Target, an ester cyclase from Streptomyces: MTSTHPNALKLRELYADLSRIGEFVHDDVVLHPATRAVDPAVGDQVGREAVVEWERELLGATGDTLVMNVQDITANDQFGTVLGTLEGRFGDVPFAQAFCGVWRFENGKVTEHWENIYTPDLLASLVQVAPSRA

Starting binder, a nanobody: QVKLEESGGGLVQAGGSLRLSCAASGRTDSISIMGWFRQTPGKERELVAAIVWRGGTTHYADSVKGRFTISRDNAKSTVYLQMNSLKPEDTAVYYCAAIDLQRFRFYWGPGTQVTVSS

Predicted starting complex, target first:
């Protein structure tokens, strides 16, 4: 159920392997983390290198178990949206959450990305996935 | 990068009170959330209470709502758990935890024993 727009096809590739995000973004990309809703000191990630490192840290923290299960992608020349469910584990504690990724494009490259996690209580969700041992 | 040390545990009679403290050291400016978990033998750790470090938003397990209060002193990098109206069921090892949401890191203290006698 993915649009045939070129930007939608790019997002399908990106969500299949988040470690490749650097191939899809502009040099001056800005990523807005979902966790800013809990801690505003979690700042925007500015620039390709910061955005690549953000995704690498997340993948690493889950021990490479994070999977983005995409349900739908819609895009035009300026914007794309991705709906789905993410899942994985922190240590031995599994998680699953609905997400909505919003992406801004210029000339086929991402310039801005808003991470959104659908949950009525993100703080509760985050503390429940803390690993039971270090 | 972050070290946590609990204090304030001990033996108390049912209906009594205790105040736990957890001091953080190291890269404390990276902490997003601090909280308390507890564990009884043969069971998994359970969340007791959490506080967002900068904003002060709190979350409590249903079993402690109205009896326990979490608070923080950011200048001292310390979180507290005031435990009132204690019950024998509150007997457990209490662990302090910290979460760094920038780096997706979780830190634990060594734990402090709380024993509530009937």
């Amino acid at each position: 159920m993915t649009s045939t727009h070129p930007n939608a096809l790019k997002l399908r590739e990106l969500y299949a392997d988040l470690s490749r995000i650097g191939e899809f973004v502009h040099d001056d990309v800005v990523l807005h983390p979902a966790t800013r809703a809990v801690d505003p000191a979690v700042g925007d990630q500015v620039g390709r290198e910061a955005v690549v490192e953000w995704e690498r840290e997340l993948l690493g923290a889950t021990g490479d178990t994070l999977v983005m299960n995409v349900q739908d992608i819609t895009a035009n020349d300026q914007f794309g949206t991705v709906l789905g469910t993410l899942e994985g584990r922190f240590g031995d504690v599994p998680f699953a959450q609905a997400f909505c990724g919003v992406w801004r494009f210029e000339n086929g490259k991402v310039t801005e990305h808003w991470e959104n996690i659908y949950t009525p209580d993100l703080l509760a969700s985050l503390v429940q996935v803390a690993p039971s041992r270090a | 990068q972050v070290k946590l040390e609990e204090s304030g545990g001990g033996l108390v009679q049912a209906g009594g009170s205790l105040r736990l403290s957890c001091a953080a050291s190291g890269r404390t400016d990276s902490i997003s959330i601090m909280g308390w978990f507890r564990q009884t033998p043969g069971k998994e750790r359970e969340l007791v209470a959490a506080i967002v470090w900068r904003g002060g938003t709190t979350h409590y397990a249903d079993s402690v709502k109205g009896r326990f209060t979490i608070s923080r002193d950011n200048a001292k990098s310390t979180v507290y758990l005031q435990m009132n109206s204690l019950k024998p069921e509150d007997t457990a090892v209490y662990y302090c935890a910290a979460i760094d949401l920038q780096r997706f890191r979780f830190y634990w203290g060594p734990g402090t024993q709380v024993t509530v006698s009937s």

The site is largely hydrophobic. Target helices supply Val38, Trp54, Leu58, Leu123, Leu126 and Val127, a strand adds Phe90, and loops carry the acidic Asp39 and Asp121. The nanobody meets it with its three binding loops (CDR1 to CDR3) and some framework.

All structures and binding changes here are computational predictions, not observations. Each mutant is compared with the parent, the best design so far. Edited residues are the binder's, and those they touch are the target's. Numbering is sequential along each chain, not by an antibody scheme.

## Mutant 1

Thr57 to Tyr changes a CDR2 residue that grazes Leu123, while Phe106 to Val shrinks a CDR3 contact with Phe90, Ala130 and Pro131. Is this a stronger binder?

Result: No, it is predicted to be weaker. Tyr57 still only grazes Leu123. Val106 reaches Arg133 but loses Phe90 and Pro131, a plausible cost, though neither edit is tested alone.

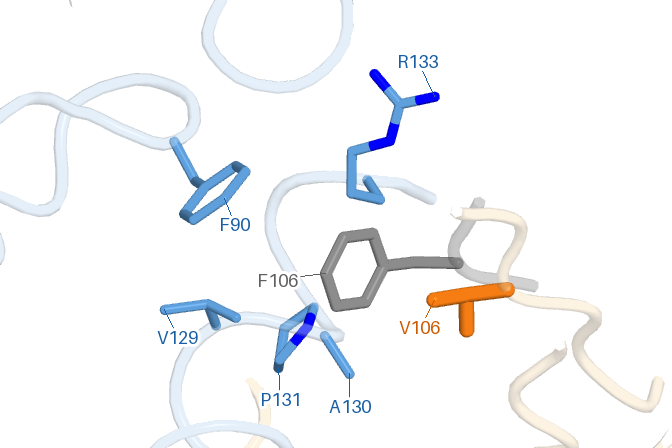
Phe106 to Val near target Phe90 and Pro131, with the old side chain gray, the new one orange and the target blue. In every panel, a dashed line is a polar contact in that particular model; some don't hold up in repeat predictions, and the text doesn't count them.

## Mutant 2

Two CDR3 edits come together, Leu101 to Asn and Gln102 to Ile. Leu101 rests on Thr35, Val38 and Leu126, whereas Gln102 skims Val42 and its surroundings. Would they disrupt binding?

Result: Yes, severely, in the prediction. No reliable bound arrangement emerges. A polar amide may suit leucine's greasy patch poorly, but Ile102 could also contribute.

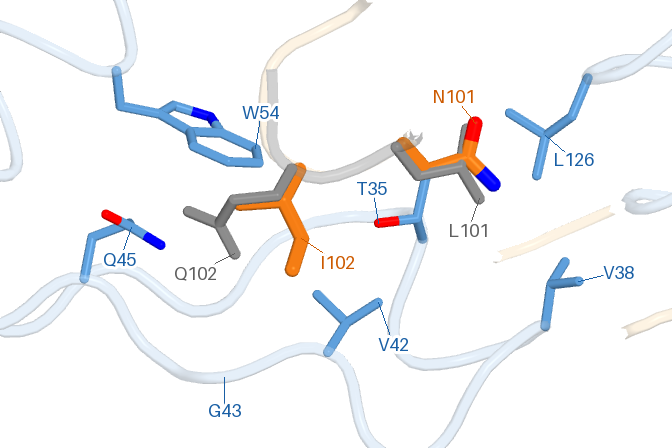
Leu101 to Asn and Gln102 to Ile, with target Val38, Val42 and Leu126.

## Mutant 3

Phe104 in CDR3 lies against Trp54, Glu57, Leu58 and Ala61. Tighter or looser binding after Phe104 to Trp?

Result: Tighter, the model predicts, and this becomes the parent. Trp104 keeps Leu58 and Ala61 and trades the others for Thr35, Phe90 and Leu126. Its larger ring probably fills this hydrophobic pocket more completely.

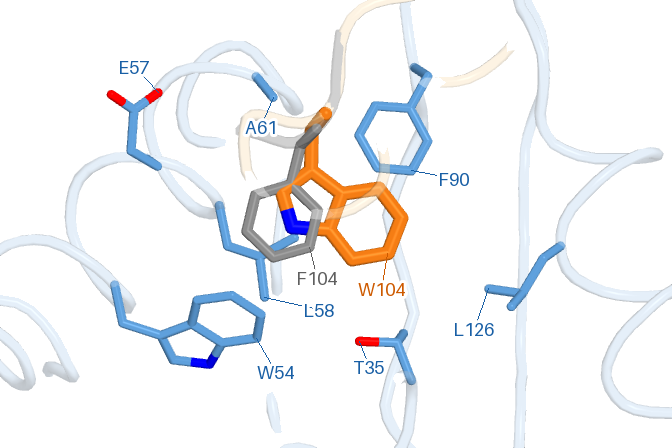
Phe104 to Trp among target Thr35, Leu58, Phe90 and Leu126.

## Mutant 4

His59 to Tyr replaces a CDR2 residue that hydrogen-bonds to Asp121 and touches Leu123 and Ala124. Leu101 to Ile reshapes the contact with Thr35, Val38 and Leu126. Does the pair bind more strongly?

Result: No, predicted binding is much weaker. Tyr59 retains only Ala124, while Ile101 adds Val42. The lost contacts at 59 may matter, but the edits cannot be separated.

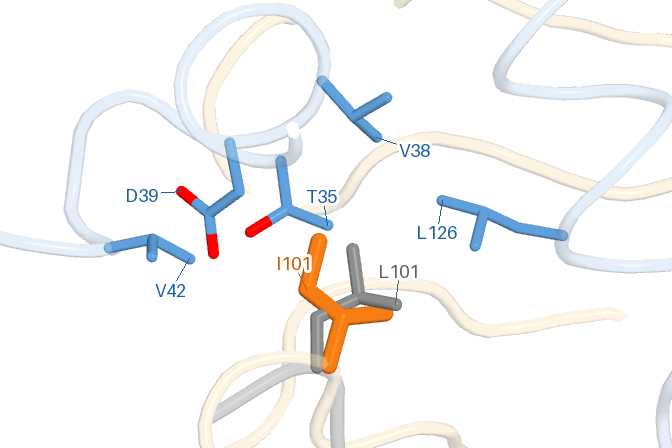
Leu101 to Ile beside target Val38, Val42 and Leu126.

## Mutant 5

Ile33 to Ala (CDR1) and Val52 to Ala (CDR2) trim side chains that press on Val38 and Leu123, with Ile33 also on Val127. Would this disrupt binding?

Result: No, it enhances predicted binding, and both edits carry forward. The alanines hardly touch the target, but binder Leu47, Arg54 and Thr57 gain contacts with Ala124, Pro40 and Leu123, respectively. Less bulk may let the nanobody settle better, despite losing its Arg105 salt bridge to Glu57.

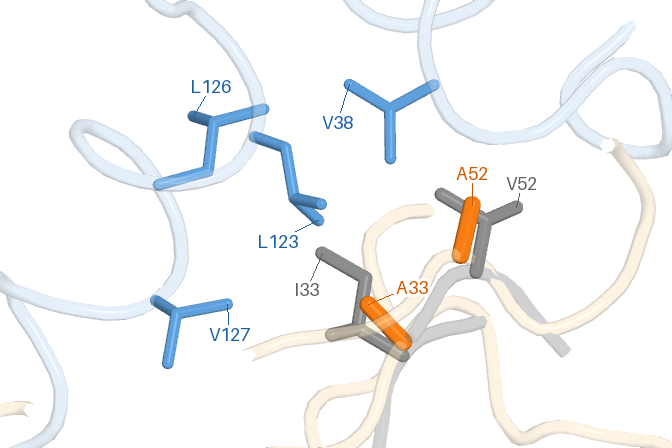
Ile33 to Ala and Val52 to Ala, facing target Val38, Leu123 and Val127.

## Mutant 6

Ala52 now only brushes Val38 and Leu123. Tighter or looser after Ala52 to Phe?

Result: Far looser, by the prediction, with no convincing complex. There is probably too little room for a ring.

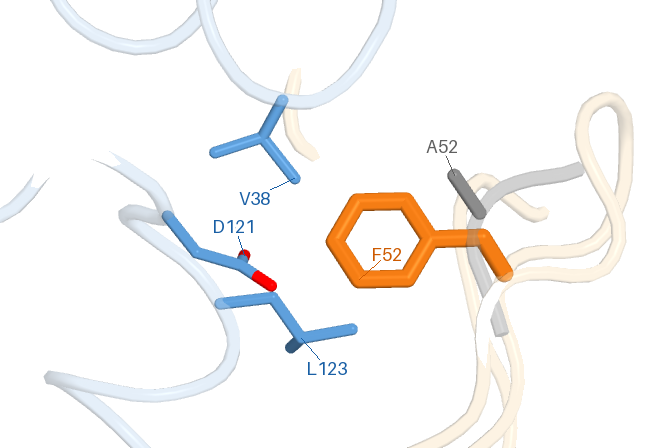
Ala52 to Phe near target Val38 and Leu123.

## Mutant 7

Ser30 to Asp and Gly55 to Asp alter positions without lasting target contacts. Leu101 to Phe and Trp104 to Phe alter the residues on either side of Thr35 and Leu126. Is this mutant stronger?

Result: No, it is computed to bind much more weakly. The aspartates find no partner, Phe101 keeps leucine's contacts, and Phe104 returns to its original ones. Undoing the tryptophan gain likely explains part of the drop.

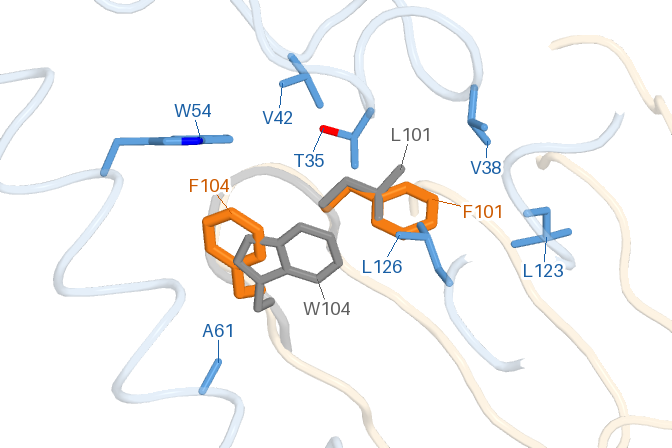
Trp104 to Phe and Leu101 to Phe, with target Thr35, Trp54 and Leu126.

## Mutant 8

Phe106 sits against Phe90, Val129, Ala130 and Pro131. Would Phe106 to Trp disrupt binding?

Result: No, modelled binding looks undisturbed, and the parent stays. Trp106 gains a hydrogen bond to the Leu126 backbone but loses Val129, and binder Ile99 leaves Val127. Gains and losses may cancel.

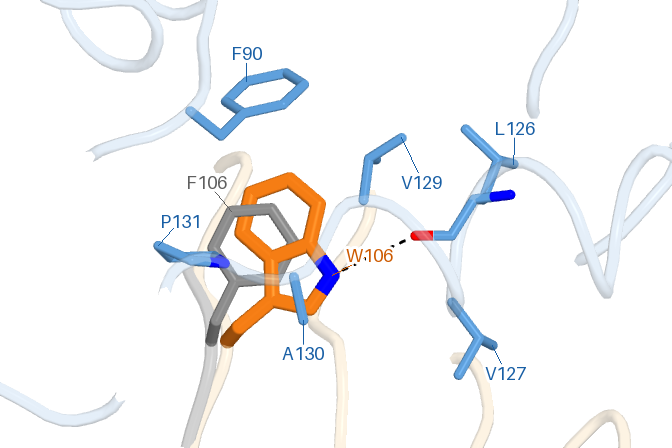
Phe106 to Trp with target Phe90, Leu126 and Pro131.

## Mutant 9

Ala52 to Val enlarges a light contact with Val38 and Leu123, and Trp104 to Phe shrinks the ring in the Leu58 pocket. Tighter or looser?

Result: Much looser, the model says. Val52 sits more firmly on both partners, but Phe104 gives up Thr35, Phe90 and Leu126. Both edits reverse parts of earlier gains, so either may contribute.

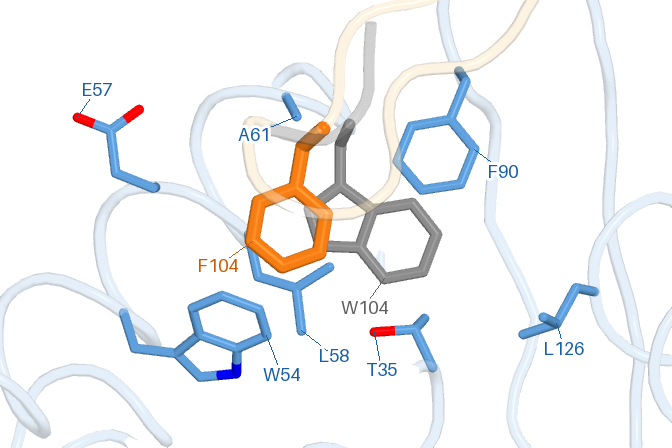
Trp104 to Phe among target Trp54, Leu58 and Phe90.

## Mutant 10

Trp104 to Phe and Phe106 to Leu reduce two rings that both touch Phe90. Does this strengthen binding?

Result: No, predicted binding falls sharply, and the nanobody shifts position. Phe104 loses Phe90, while Leu106 keeps it and adds Val93 but leaves Val129 through Pro131. Together, the smaller residues may anchor CDR3 less well.

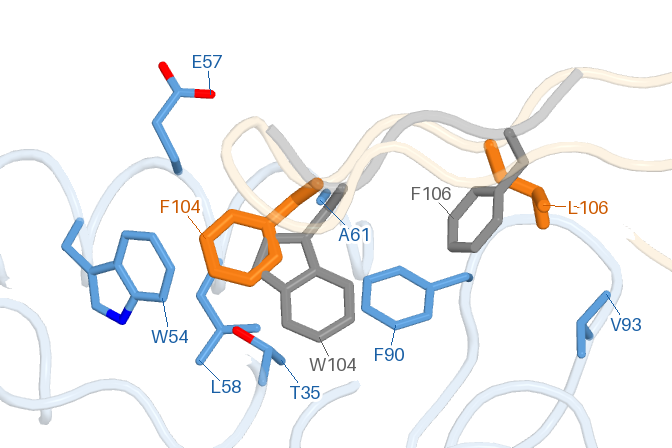
Trp104 to Phe and Phe106 to Leu, with target Leu58, Phe90 and Val93.

## Mutant 11

This mutant combines Gly55 to Ser, His59 to Tyr, Leu101 to Ile and Phe106 to Trp. Gly55 has no stable contact, His59 hydrogen-bonds to Asp121, Leu101 lies on Val38 and its neighbors, and Phe106 spans Phe90 to Pro131. Would the combination disrupt binding?

Result: No, predicted binding improves, and all four edits join the parent. Ser55 makes no lasting contact, Tyr59 rests on Asp121 and Ala124, and Ile101 adds Val42. Trp106 hydrogen-bonds to the Leu126 backbone while keeping Val129.

No single edit earns the credit. Tyr59 with Ile101 fared badly in an earlier parent, and Trp106 alone was neutral, so their value apparently depends on the surrounding sequence.

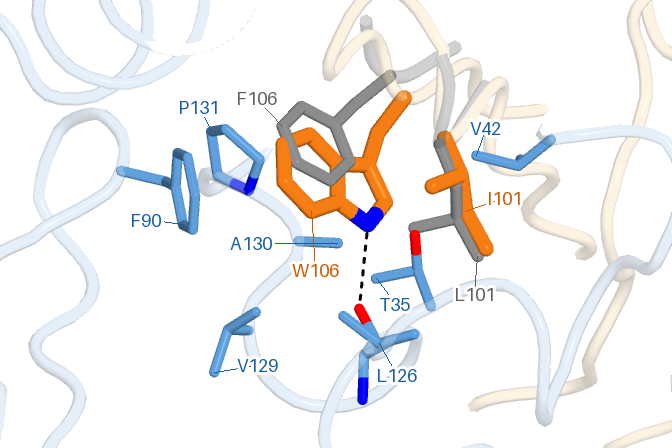
Phe106 to Trp and Leu101 to Ile, with target Val42, Phe90 and Leu126.

## Mutant 12

Tyr59 lies against Asp121 and Ala124. Tighter or looser after Tyr59 to Ile?

Result: Much looser in the model. Ile59 trades Asp121 for Leu123, and several other binder contacts vanish. A ring with a polar group, as in tyrosine or histidine, probably suits this acidic edge better.

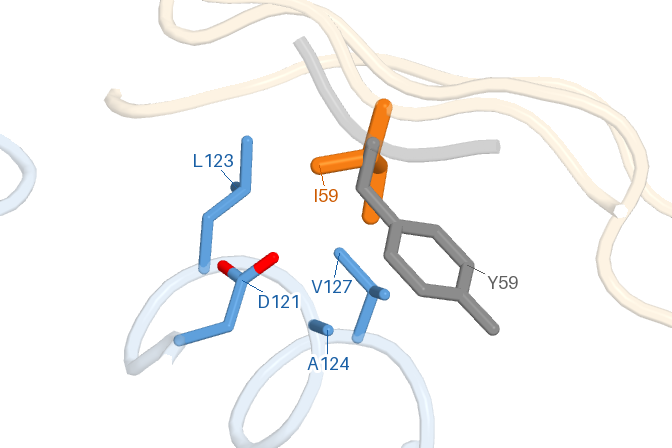
Tyr59 to Ile beside target Asp121, Leu123 and Ala124.

## Mutant 13

In CDR1, Ile31 to Leu and Ser32 to Lys change residues that respectively graze and hydrogen-bond to Asp39. Tyr59 to Phe removes a hydroxyl from the Asp121 contact, and Trp104 to Gln puts an amide in the Leu58 pocket. Is this a stronger binder?

Result: No, it is predicted to be far weaker, with no dependable placement on the target. Losing the tryptophan is a likely contributor, though the other edits obscure its share.

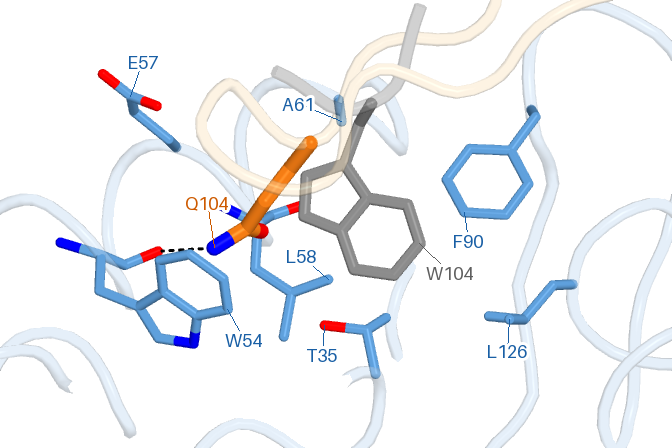
Trp104 to Gln among target Leu58, Phe90 and Leu126.

## Mutant 14

Ala52 to Val, Tyr59 to His and Trp104 to Phe restore the starting residues facing Val38, Asp121 and Leu58, respectively. Gln102 to Pro changes a faint contact with Val42, Gln45 and Trp54. Would these disrupt binding?

Result: Yes, heavily, according to the prediction. Val52 packs more closely, His59 regains its hydrogen bond, and Pro102 settles on Val42 and Trp54. Phe104 keeps Phe90 and Leu126 but loses Thr35 and Glu57. The new contacts apparently cannot offset the losses, and no one edit can be blamed.

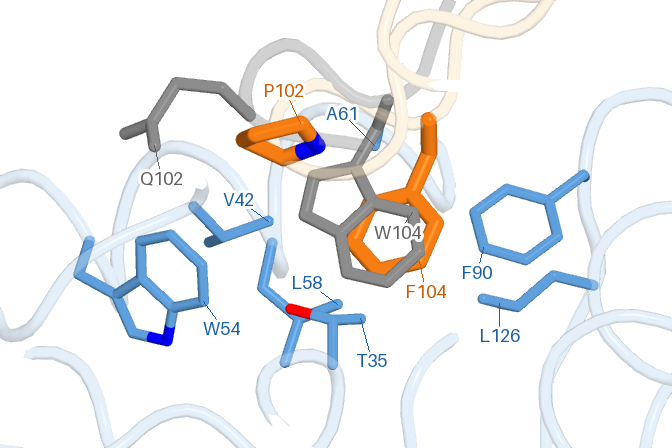
Trp104 to Phe and Gln102 to Pro, with target Val42, Trp54 and Phe90.

## Mutant 15

Ile31 only grazes Asp39. Tighter or looser after Ile31 to Asp?

Result: Looser, as modelled. Asp31 has no stable partner, so contacts explain little. Repulsion from the target's Asp39 is one possibility.

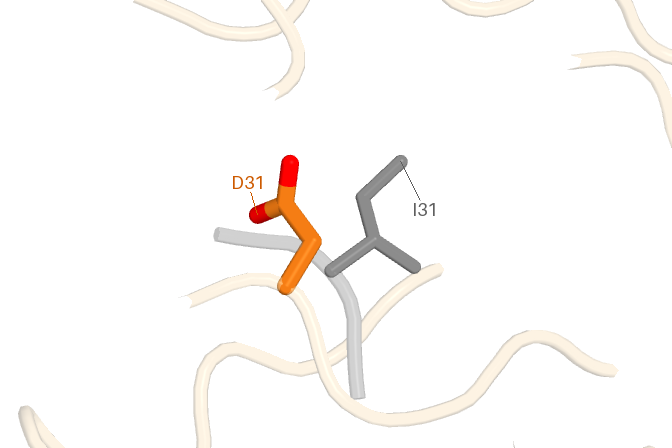
Ile31 to Asp, with no target residue near enough to draw.

## Mutant 16

Ser32 sits on Asp39 and hydrogen-bonds to it. Does Ser32 to Thr give a stronger binder?

Result: No, a weaker one is predicted. Thr32 loses the bond and only brushes Asp39 and Val42, while binder Ile101 leaves Val38. The extra methyl may keep the hydroxyl from lining up.

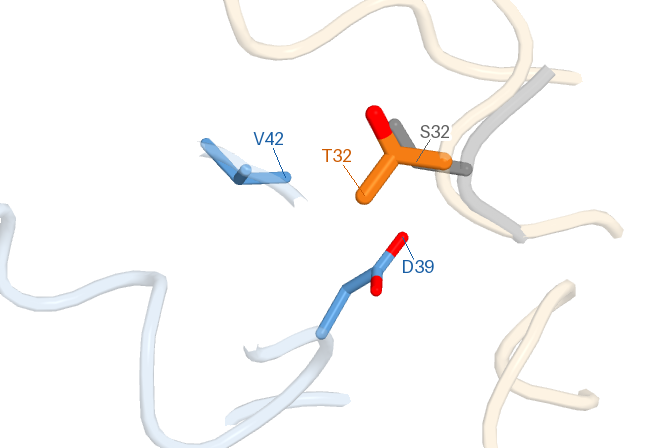
Ser32 to Thr near target Asp39 and Val42.

## Mutant 17

Ile51 to Arg charges a CDR2 position that skims Leu123, and Ile99 to Pro replaces a CDR3 contact with Leu126. Would they disrupt binding?

Result: Yes, predicted binding drops steeply. Arg51 gains nothing, Pro99 touches Val127 instead, and binder Trp104 loses Thr35. These modest changes hardly explain the drop, and either edit might strain the nanobody itself.

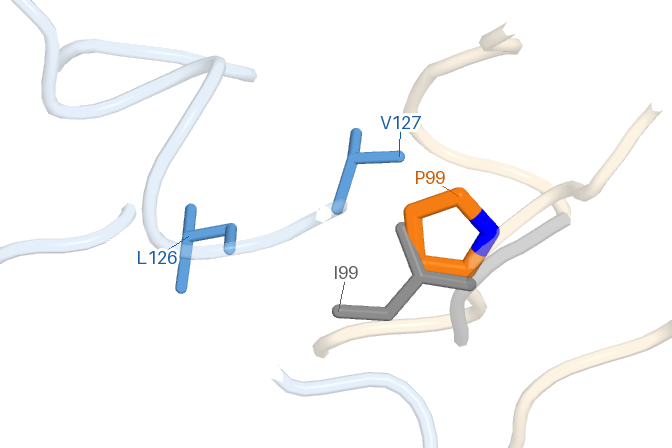
Ile99 to Pro beside target Leu126 and Val127.

## What this target wants

The best design is mutant 11, predicted to bind far better than the start, with a confidently modelled interface. It carries Ala33, Ala52, Ser55, Tyr59, Ile101, Trp104 and Trp106.

Final sequence: QVKLEESGGGLVQAGGSLRLSCAASGRTDSISAMGWFRQTPGKERELVAAIAWRSGTTYYADSVKGRFTISRDNAKSTVYLQMNSLKPEDTAVYYCAAIDIQRWRWYWGPGTQVTVSS

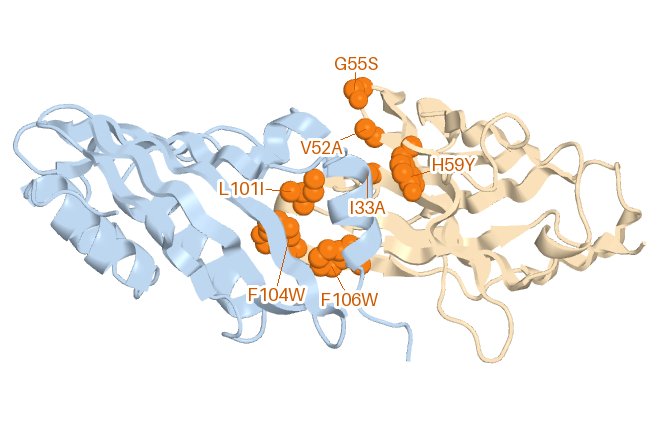
The final complex, target pale blue and binder pale orange, with side chains that differ from the start as orange spheres.

The predictions favor a hydrophobic CDR3. Tryptophan at 104, filling the target's Leu58 and Phe90 pocket, is the one gain traced to a single edit. Beside it, the better designs keep leucine or isoleucine at 101 and a large aromatic at 106. Binder framework residues Phe37, Arg45, Leu47 and Trp108 hold the target's stretch from Ala124 to Arg133.

Facing target Val38 and Leu123, small side chains at 33 and 52 are favored as a pair. The acidic edges suit polar partners: binder Ser32 and Arg54 for Asp39, and tyrosine or histidine at 59 for Asp121, depending on context.

The predictions argue against a smaller residue at 104, a bulky ring at 52, isoleucine at 59, aspartate at 31 and even the modest step to threonine at 32.